# Fitting a minibinder to a rubrerythrin helical face

The binder covers a helical surface on a bacterial rubrerythrin diiron-binding domain-containing protein. Leucine, isoleucine, valine and a few small residues form its nonpolar patches, with charged and polar side chains around them.

Target sequence: MNSQDIFKNALIYERKIRDLYLSAVDTIDDDRGKSIFKALADDEQSHIDFLEHGLDLLAQEREIDIESLKSDISPVVDDGIEQMKDRIPEQMLGDVKRVLNAALGLEIETSRFYKKACENSQGPIREMLEKFYEIEQRHVEVVQVQLDYATGSGYWFNFMEKDMED

Starting minibinder, 76 residues: GLSKKDLKFLRKAVKKAEEGNLEDIDVKYDIMDDLTQIFFNEDLSDEIVDLLNEMNSLVHYAKGKEEILKIAKELE

In silico complex, binder last:
């Protein structure tokens, strides 16, 4: 699989997940839920933008800037932290769980794609794919923790730094 | 309950959980991928969704192989 094929395949995964999160922003009638899914959708959009720009650079035989690849989703720190600030509205709880279930499946598929692509790549492309793999593992963790909170207590988990802590 | 198709995914996930090392991320994600195939069924009751999510959580955190099997029995 050459570099162009890797970027094109990555875009298929990233766009599918972005579209799921944007749909959730529209359909989940709860401000905290909309904020959470918007944050995830924005992160996927930044990856799409990076990959689309990277395809243009590859077509021009120019190097990609791996340092511009970033994520606003921090590694999950859940142990010992009380972050159950907002209840998921009872009427939305089923829909929230089903969105998160679908998201989990897509994030796992995307993470597995990046890992496999990374193992079959070398040099700067491998370095880029390792970074994507790390970012997508954060997405898997965030979605899993959200599912745990929704299923266990019916609350949102706060993973955004700007909100209150402890 | 679960359809015949969904039960096949469940049984594949359970066999992998029994035989595999849940601390291995490749094993973990392979199991969770089978479980997420069941989640794509839009007709699942909330009770079944909650049991599947509990099983999935145990797989994700590499805990409770016996409890995973117990939940699988409840889903059958």
């Amino acid at each position: 699989m050459n570099s162009q094929d890797i970027f094109k395949n990555a875009l298929i995964y990233e766009r599918k997940i972005r579209d799921l999160y944007l749909s959730a922003v529209d359909t989940i009638d709860d401000d905290r839920g909309k904020s959470i899914f918007k944050a995830l959708a924005d992160d996927e959009q930044s990856h799409i933008d990076f990959l689309e720009h990277g395809l243009d650079l590859l077509a021009q035989e120019r190097e990609i800037d791996i340092e511009s690849l970033k994520s606003d989703i921090s590694p999950v720190v859940d142990d010992g932290i009380e972050q159950m600030k907002d209840r998921i509205p009872e009427q939305m709880l089923g829909d929230v769980k089903r969105v998160l279930n679908a998201a989990l499946g897509l994030e796992i598929e995307t993470s597995r794609f990046y890992k496999k692509a990374c193992e079959n790549s070398q040099g700067p492309i491998r370095e880029m794919l390792e970074k994507f793999y790390e970012i997508e593992q954060r997405h898997v963790e965030v979605v899993q923790v959200q599912l745990d909170y929704a299923t266990g207590s019916g609350y949102w988990f706060n993973f955004m730094e700007k909100d209150m802590e402890d | 309950g679960l359809s015949k198709k969904d039960l096949k995914f469940l049984r594949k996930a359970v066999k992998k959980a029994e035989e595999g090392n849940l601390e291995d991320i490749d094993v973990k994600y392979d199991i969770m991928d089978d479980l997420t195939q069941i989640f794509f069924n839009e007709d699942l009751s909330d009770e079944i969704v909650d049991l599947l999510n509990e099983m999935n959580s145990l797989v994700h955190y590499a805990k409770g192989k016996e409890e995973i099997l117990k939940i699988a029995k409840e889903l059958e």

Every target residue discussed here is numbered 94 or above, so lower numbers belong to the binder. The binder's helix 2 lies along the target from N101 to K115, while its helix 3 reaches K97, R98, E141, Q144 and D148.

All structures and binding effects described are computed, and however believable they seem, none has been measured. Each candidate is made from the working design, meaning the best so far, and compared with it.

## Around the target's arginines

Candidate 1 carries D46N, at a helix 3 aspartate that forms a salt bridge with the target's R98. The mutation is predicted to be neutral and is not kept. N46 hydrogen-bonds to R98, suggesting that an uncharged partner can serve here, although the binder's N56 loses its hydrogen bond to Q144.

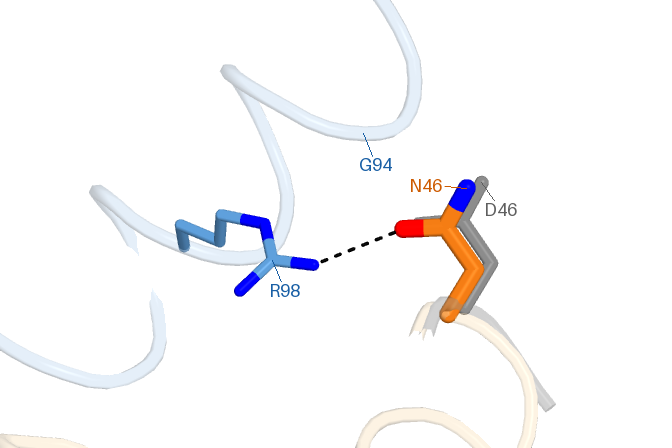
D46N beside target G94 and R98, with the old side chain gray, the new one orange and target residues blue. Only one of the repeated predictions is pictured each time, with dashes for its possible hydrogen bonds; some don't hold up in repeat predictions, and the text doesn't count them.

Candidate 2, D30W, replaces a helix 2 aspartate that pairs with the target's R112. Predicted binding is about the same, so D30 stays. The tryptophan only grazes R112, but new contacts from the binder's D26, Y29 and D33 may offset the missing salt bridge.

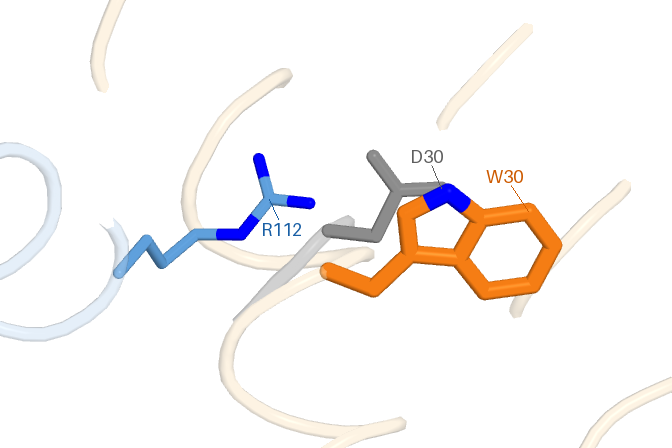
D30W beside target R112.

Candidate 3, D30E, lengthens that same partner of R112 while preserving its charge. Predicted affinity hardly moves, and the mutation is set aside. Glutamate also gives up the salt bridge, which suggests that this pairing contributes little.

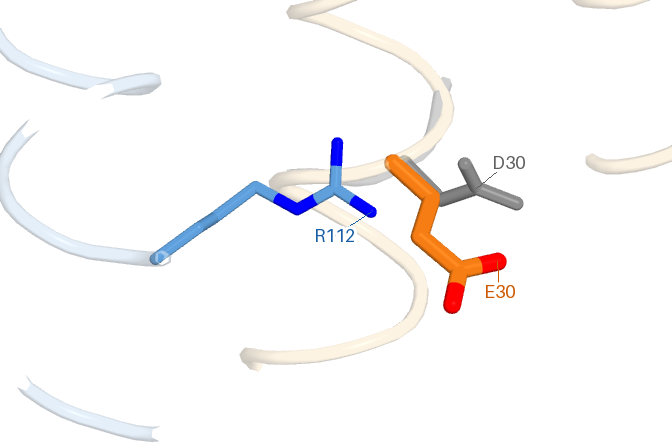
D30E beside target R112.

## Near the target's N101 and A102

Candidate 4 makes F40E on helix 2, where the phenylalanine rests against the target's A102. Predicted binding is stronger, and this becomes the working design. E40 has no persistent target contact, so the contacts do not explain the gain. Perhaps this position is exposed enough to suit a charged group better than a greasy ring.

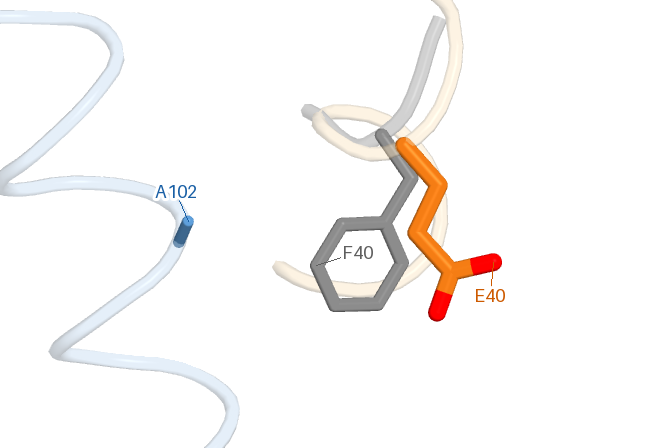
F40E beside target A102.

Candidate 5 combines E42L+D50N+N53D. Loop residue E42 grazes R98, while on helix 3, D50 forms a salt bridge with K97 and N53 brushes N101, L147 and T151. Predicted affinity is far lower, and the set is dropped. L42 makes no lasting contact, N50 hydrogen-bonds to K97, and D53 hydrogen-bonds to N101. Moving negative charge from position 50 to 53 may be costly, but this candidate cannot separate the mutations.

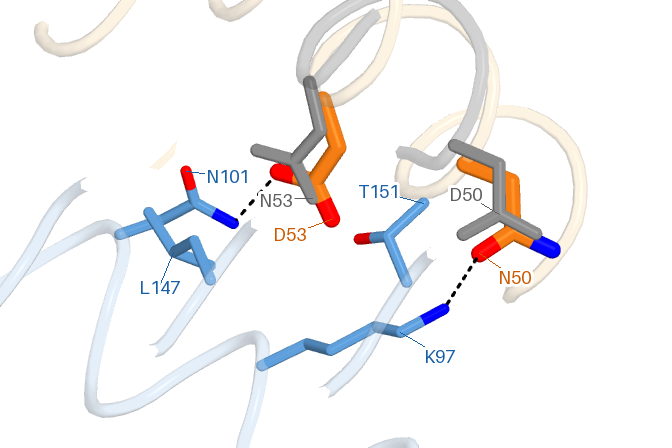
N53D and D50N with target K97, N101, L147 and T151.

## The nonpolar patch around the target's I108

Candidate 6, M32S, shortens a helix 2 methionine lying against L104 and I108. The change is predicted to be harmless, though it is not adopted. Serine just reaches I108, and some neighboring contacts lapse, including that of Y29 with the target's V140. The methionine's bulk appears dispensable.

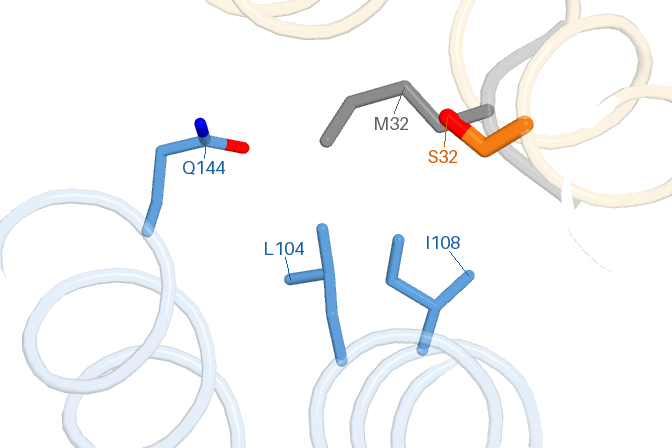
M32S with target L104, I108 and Q144.

Candidate 7 is M32L+L44R+D50E. M32 covers L104 and I108, loop residue L44 has a backbone hydrogen bond to R98, and D50 pairs with K97. The combination is inferior by the score and is discarded. L32 retains only I108 and E50 keeps the salt bridge, while R44 loses its hold on the target. The binder's N53 gains contacts, but N56 releases Q144 and E40 approaches the like-charged E109. An arginine near the target's positive R98 could be unfavorable, though that is not isolated here.

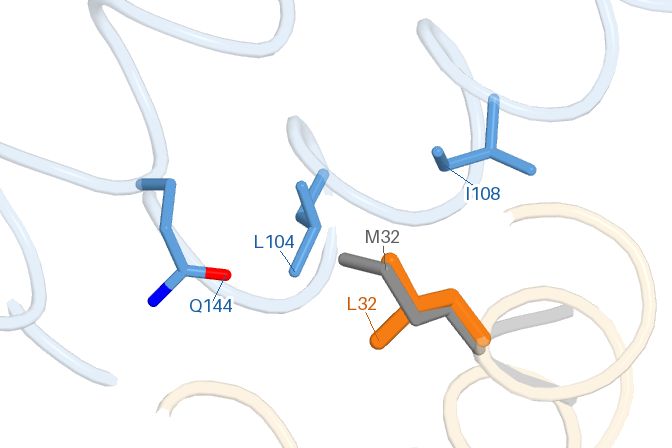
M32L with target L104, I108 and Q144.

Candidate 8, Y29W, enlarges a helix 2 ring that sits against I108, S111, R112 and V140. Predicted binding is essentially unchanged, so tyrosine remains. Tryptophan trades V140 for K115 and Y133 and adds a backbone hydrogen bond to R112, while the binder's I25 leaves Q137. These gains and losses plausibly cancel.

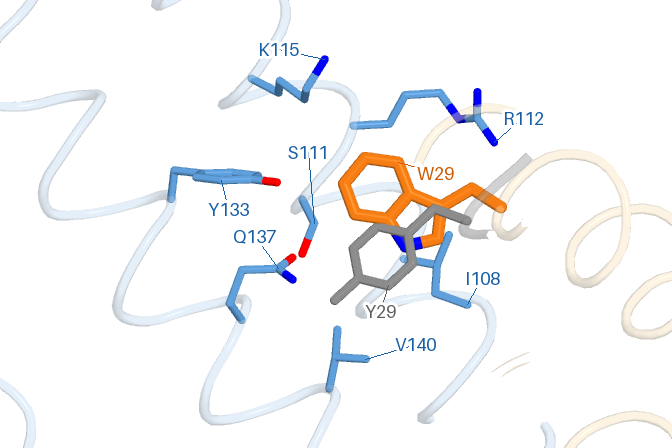
Y29W among target I108, S111, R112, K115, Y133, Q137 and V140.

## Either side of the target's N101

Candidate 9 makes N53D alone, at the asparagine lightly touching N101, L147 and T151. It is predicted to be deleterious, and N53 stays. Aspartate hydrogen-bonds to N101 and settles against T151, but the N56 bond to Q144 and the I25 contact with Q137 disappear. Partly shielding a charge from water may cost more than the new hydrogen bond returns. This mutation probably accounts for some of candidate 5's decline.

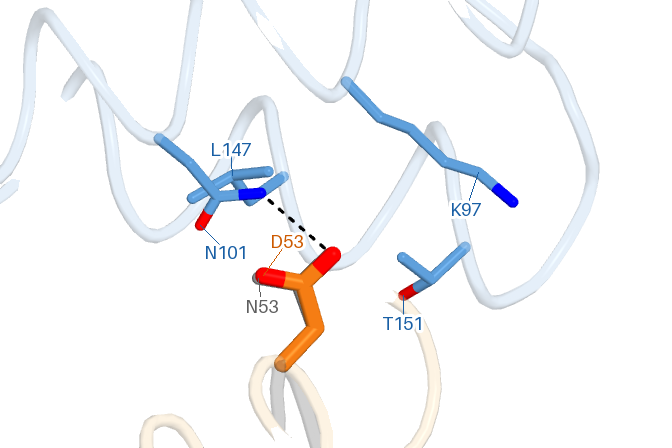
N53D with target K97, N101, L147 and T151.

Candidate 10, F39V, replaces a helix 2 phenylalanine that leans on N101. Predicted affinity is higher, and F39V joins F40E in the working design. Valine still meets N101, while the binder gains contacts from T36 to N101, E40 to A102 and N53 to L147. Although contacts from I25 and D30 loosen, the smaller side chain may let this end of the interface sit closer.

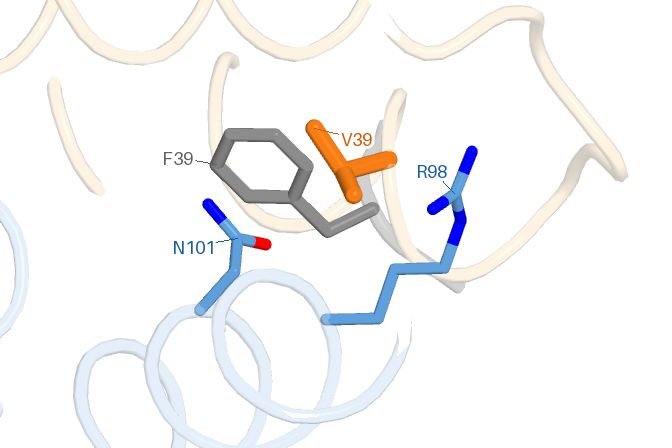
F39V beside target R98 and N101.

## Around the target's E109, R112 and Q144

Candidate 11, D33A, removes a helix 2 charge that pairs with R112 but also lies near the negative E109. The result is level by the score, and the working design stands. Alanine scarcely reaches R112, so losing an attraction and a repulsion together may balance out.

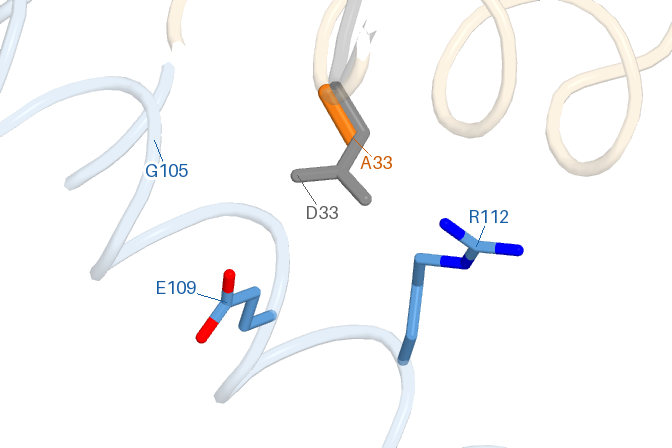
D33A with target G105, E109 and R112.

Candidate 12, D30Y, puts an aromatic ring in place of the D30 salt bridge to R112. It is predicted to be neutral and is not carried forward. Tyrosine only skims R112, as tryptophan and glutamate do, again suggesting a tolerant position.

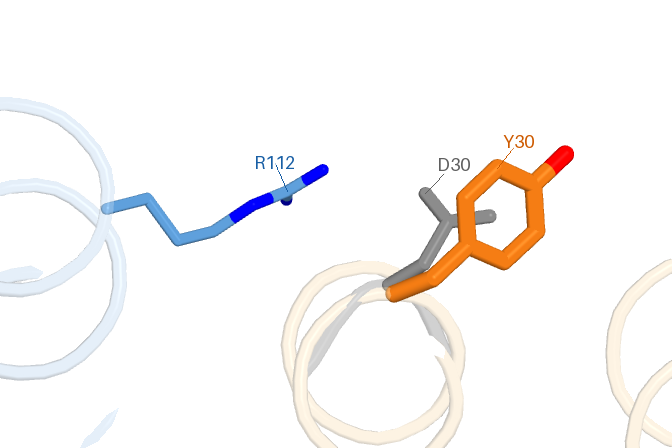
D30Y beside target R112.

Candidate 13 combines M32K+S57E+H60Y. M32 contacts L104 and I108; on helix 3, S57 hydrogen-bonds to D148, and H60 hydrogen-bonds to E141 while resting on Q144. Predicted binding is much weaker, and none of the set is kept. K32 retains the nonpolar contacts and hydrogen-bonds to Q144, Y60 keeps only Q144, and E57 presses its negative charge against D148. The binder also loses the Y61 hydrogen bond to D148 and the D46 salt bridge to R98. Repulsion at position 57 is a likely cause, though lysine on a nonpolar patch may contribute.

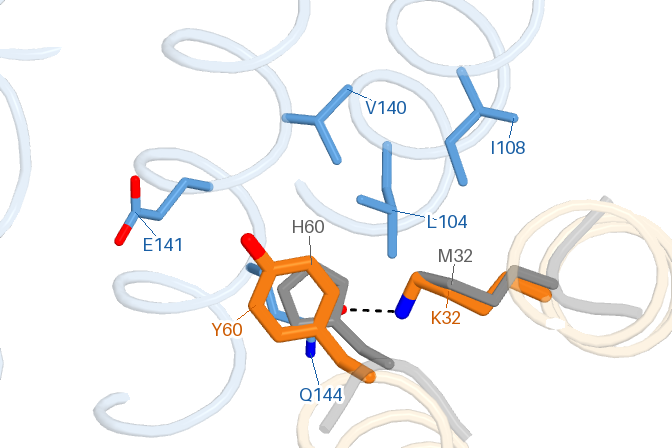
M32K and H60Y with target L104, I108, V140, E141 and Q144.

Candidate 14 combines D33Y+V59I+H60Y. D33 pairs with R112 near E109, V59 on helix 3 has no regular target contact, and H60 engages E141 and Q144. The set is predicted to be beneficial, and all three mutations enter the working design. Y33 lies over G105 and E109, I59 stays off the target, and Y60 rests on E141 and Q144 without histidine's hydrogen bond. Tyrosine may fill the space above glycine while relieving charge repulsion, but no single mutation can be credited. H60Y appears in candidate 13 too, so it is unlikely to explain that decline alone.

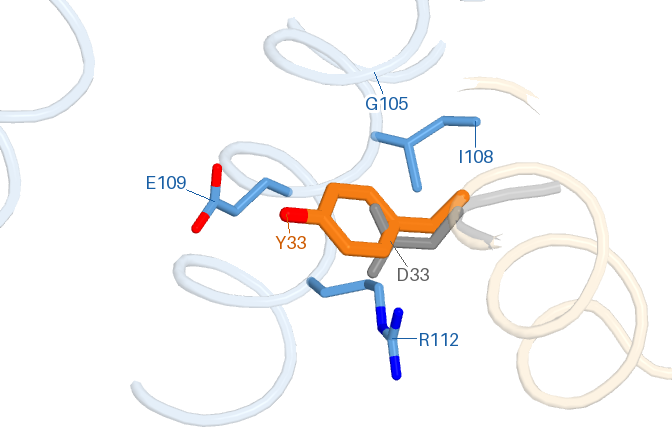
D33Y with target G105, I108, E109 and R112.

## Along the charged borders

Candidate 15, V49E, changes a helix 3 valine in glancing contact with R98. Predicted affinity is similar, and valine stays. E49 forms a salt bridge with R98, but the binder's L44 and D46 lose their bonds to that arginine, and E40 leaves A102. R98 seems simply to exchange partners.

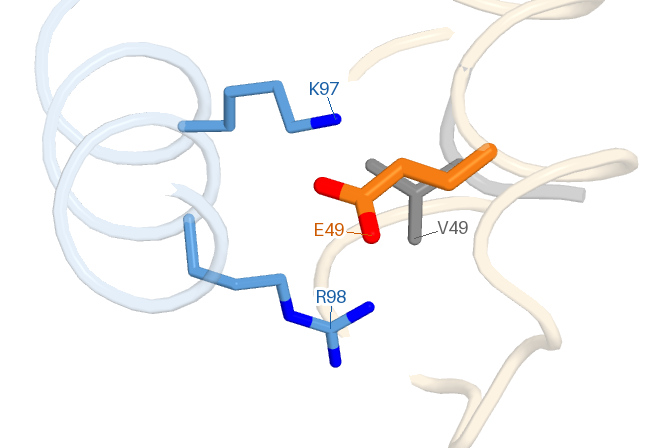
V49E beside target K97 and R98.

Candidate 16, Y33W, enlarges the ring covering G105 and E109. Predicted binding holds steady, so Y33 is retained. Tryptophan preserves those contacts, reaches I108 and hydrogen-bonds to E109. The contacts do not explain why these additions bring no gain.

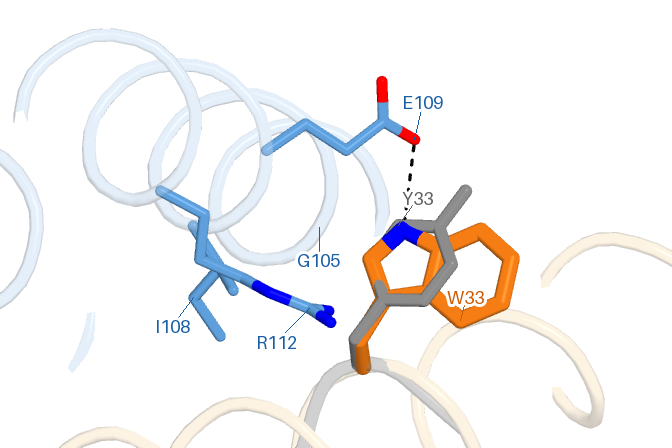
Y33W with target G105, I108, E109 and R112.

Candidate 17 is Y29F+D30N+D50E. Y29 lies against I108, R112 and V140, D30 pairs with R112, and D50 pairs with K97 while touching T151. The set is predicted to be very harmful and is rejected. F29 loses R112, N30 only grazes it, and E50 keeps T151 without the salt bridge. The binder's Y33, N53 and N56 also lose contacts. Since other replacements of D30 are tolerated singly, the cost may come from loosening R112 and K97 together. D50E occurs in candidate 7 as well, but keeps its salt bridge there and is never tested alone.

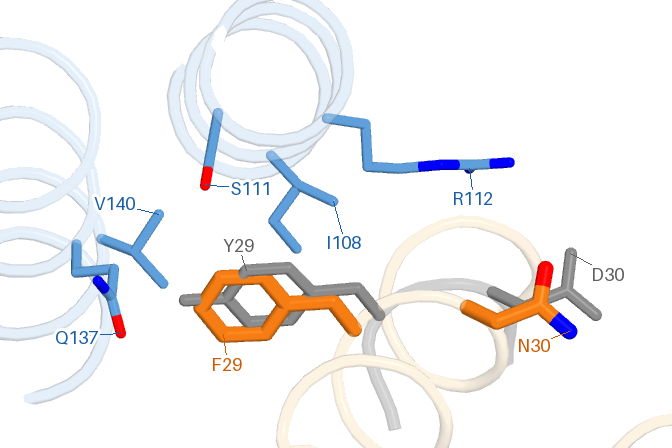
Y29F and D30N with target I108, S111, R112, Q137 and V140.

Candidate 18, Y61R, replaces a helix 3 tyrosine that hydrogen-bonds to D148. It is equivalent by the score, and tyrosine stays. Arginine forms a salt bridge with D148, apparently exchanging one adequate polar interaction for another.

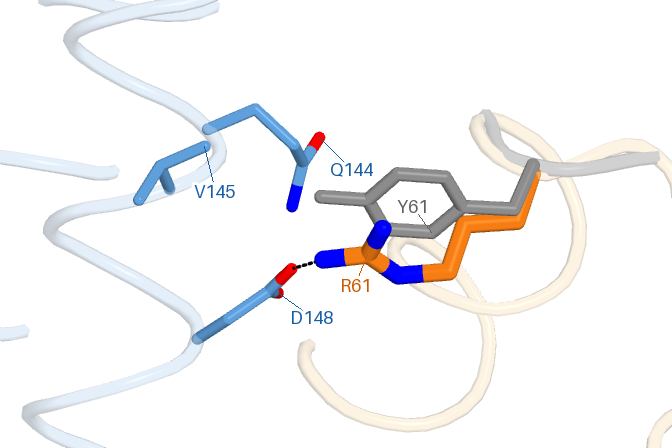
Y61R with target Q144, V145 and D148.

## The whole interface

The best design overall is candidate 14, which carries D33Y+F39V+F40E+V59I+H60Y. Its predicted binding is far stronger than that of the starting design, and its interface is modelled with confidence.

Final sequence: GLSKKDLKFLRKAVKKAEEGNLEDIDVKYDIMYDLTQIVENEDLSDEIVDLLNEMNSLIYYAKGKEEILKIAKELE

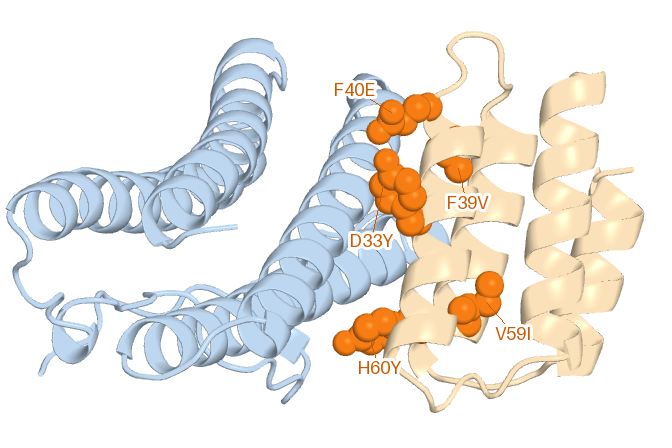
The final complex, with the target pale blue, the binder pale orange and side chains that differ from the start as orange spheres.

On the binder's helix 2, the predictions favor tyrosine or tryptophan at 29, against the target's I108 and R112, and either ring at 33, over G105 and E109. The gain with Y33, however, is seen only alongside I59 and Y60. T36, never varied, covers N101, L104 and G105. The clearest single preferences are valine at 39 and glutamate at 40, each in place of phenylalanine. Position 30 accepts varied side chains, and 32 tolerates serine.

On helix 3, the favored design offers mostly polar partners: aspartate or asparagine at 46 for R98, D50 for K97, an uncharged N53 by L147, N56 and Y60 for Q144, and S57 with tyrosine or arginine at 61 for D148. The predictions argue against aspartate at 53. With less certainty, because the evidence comes from combined mutations, they also discourage an acid at 57 facing D148, lysine at 32, arginine at 44, and changes that loosen the hold on K97 and R112 together.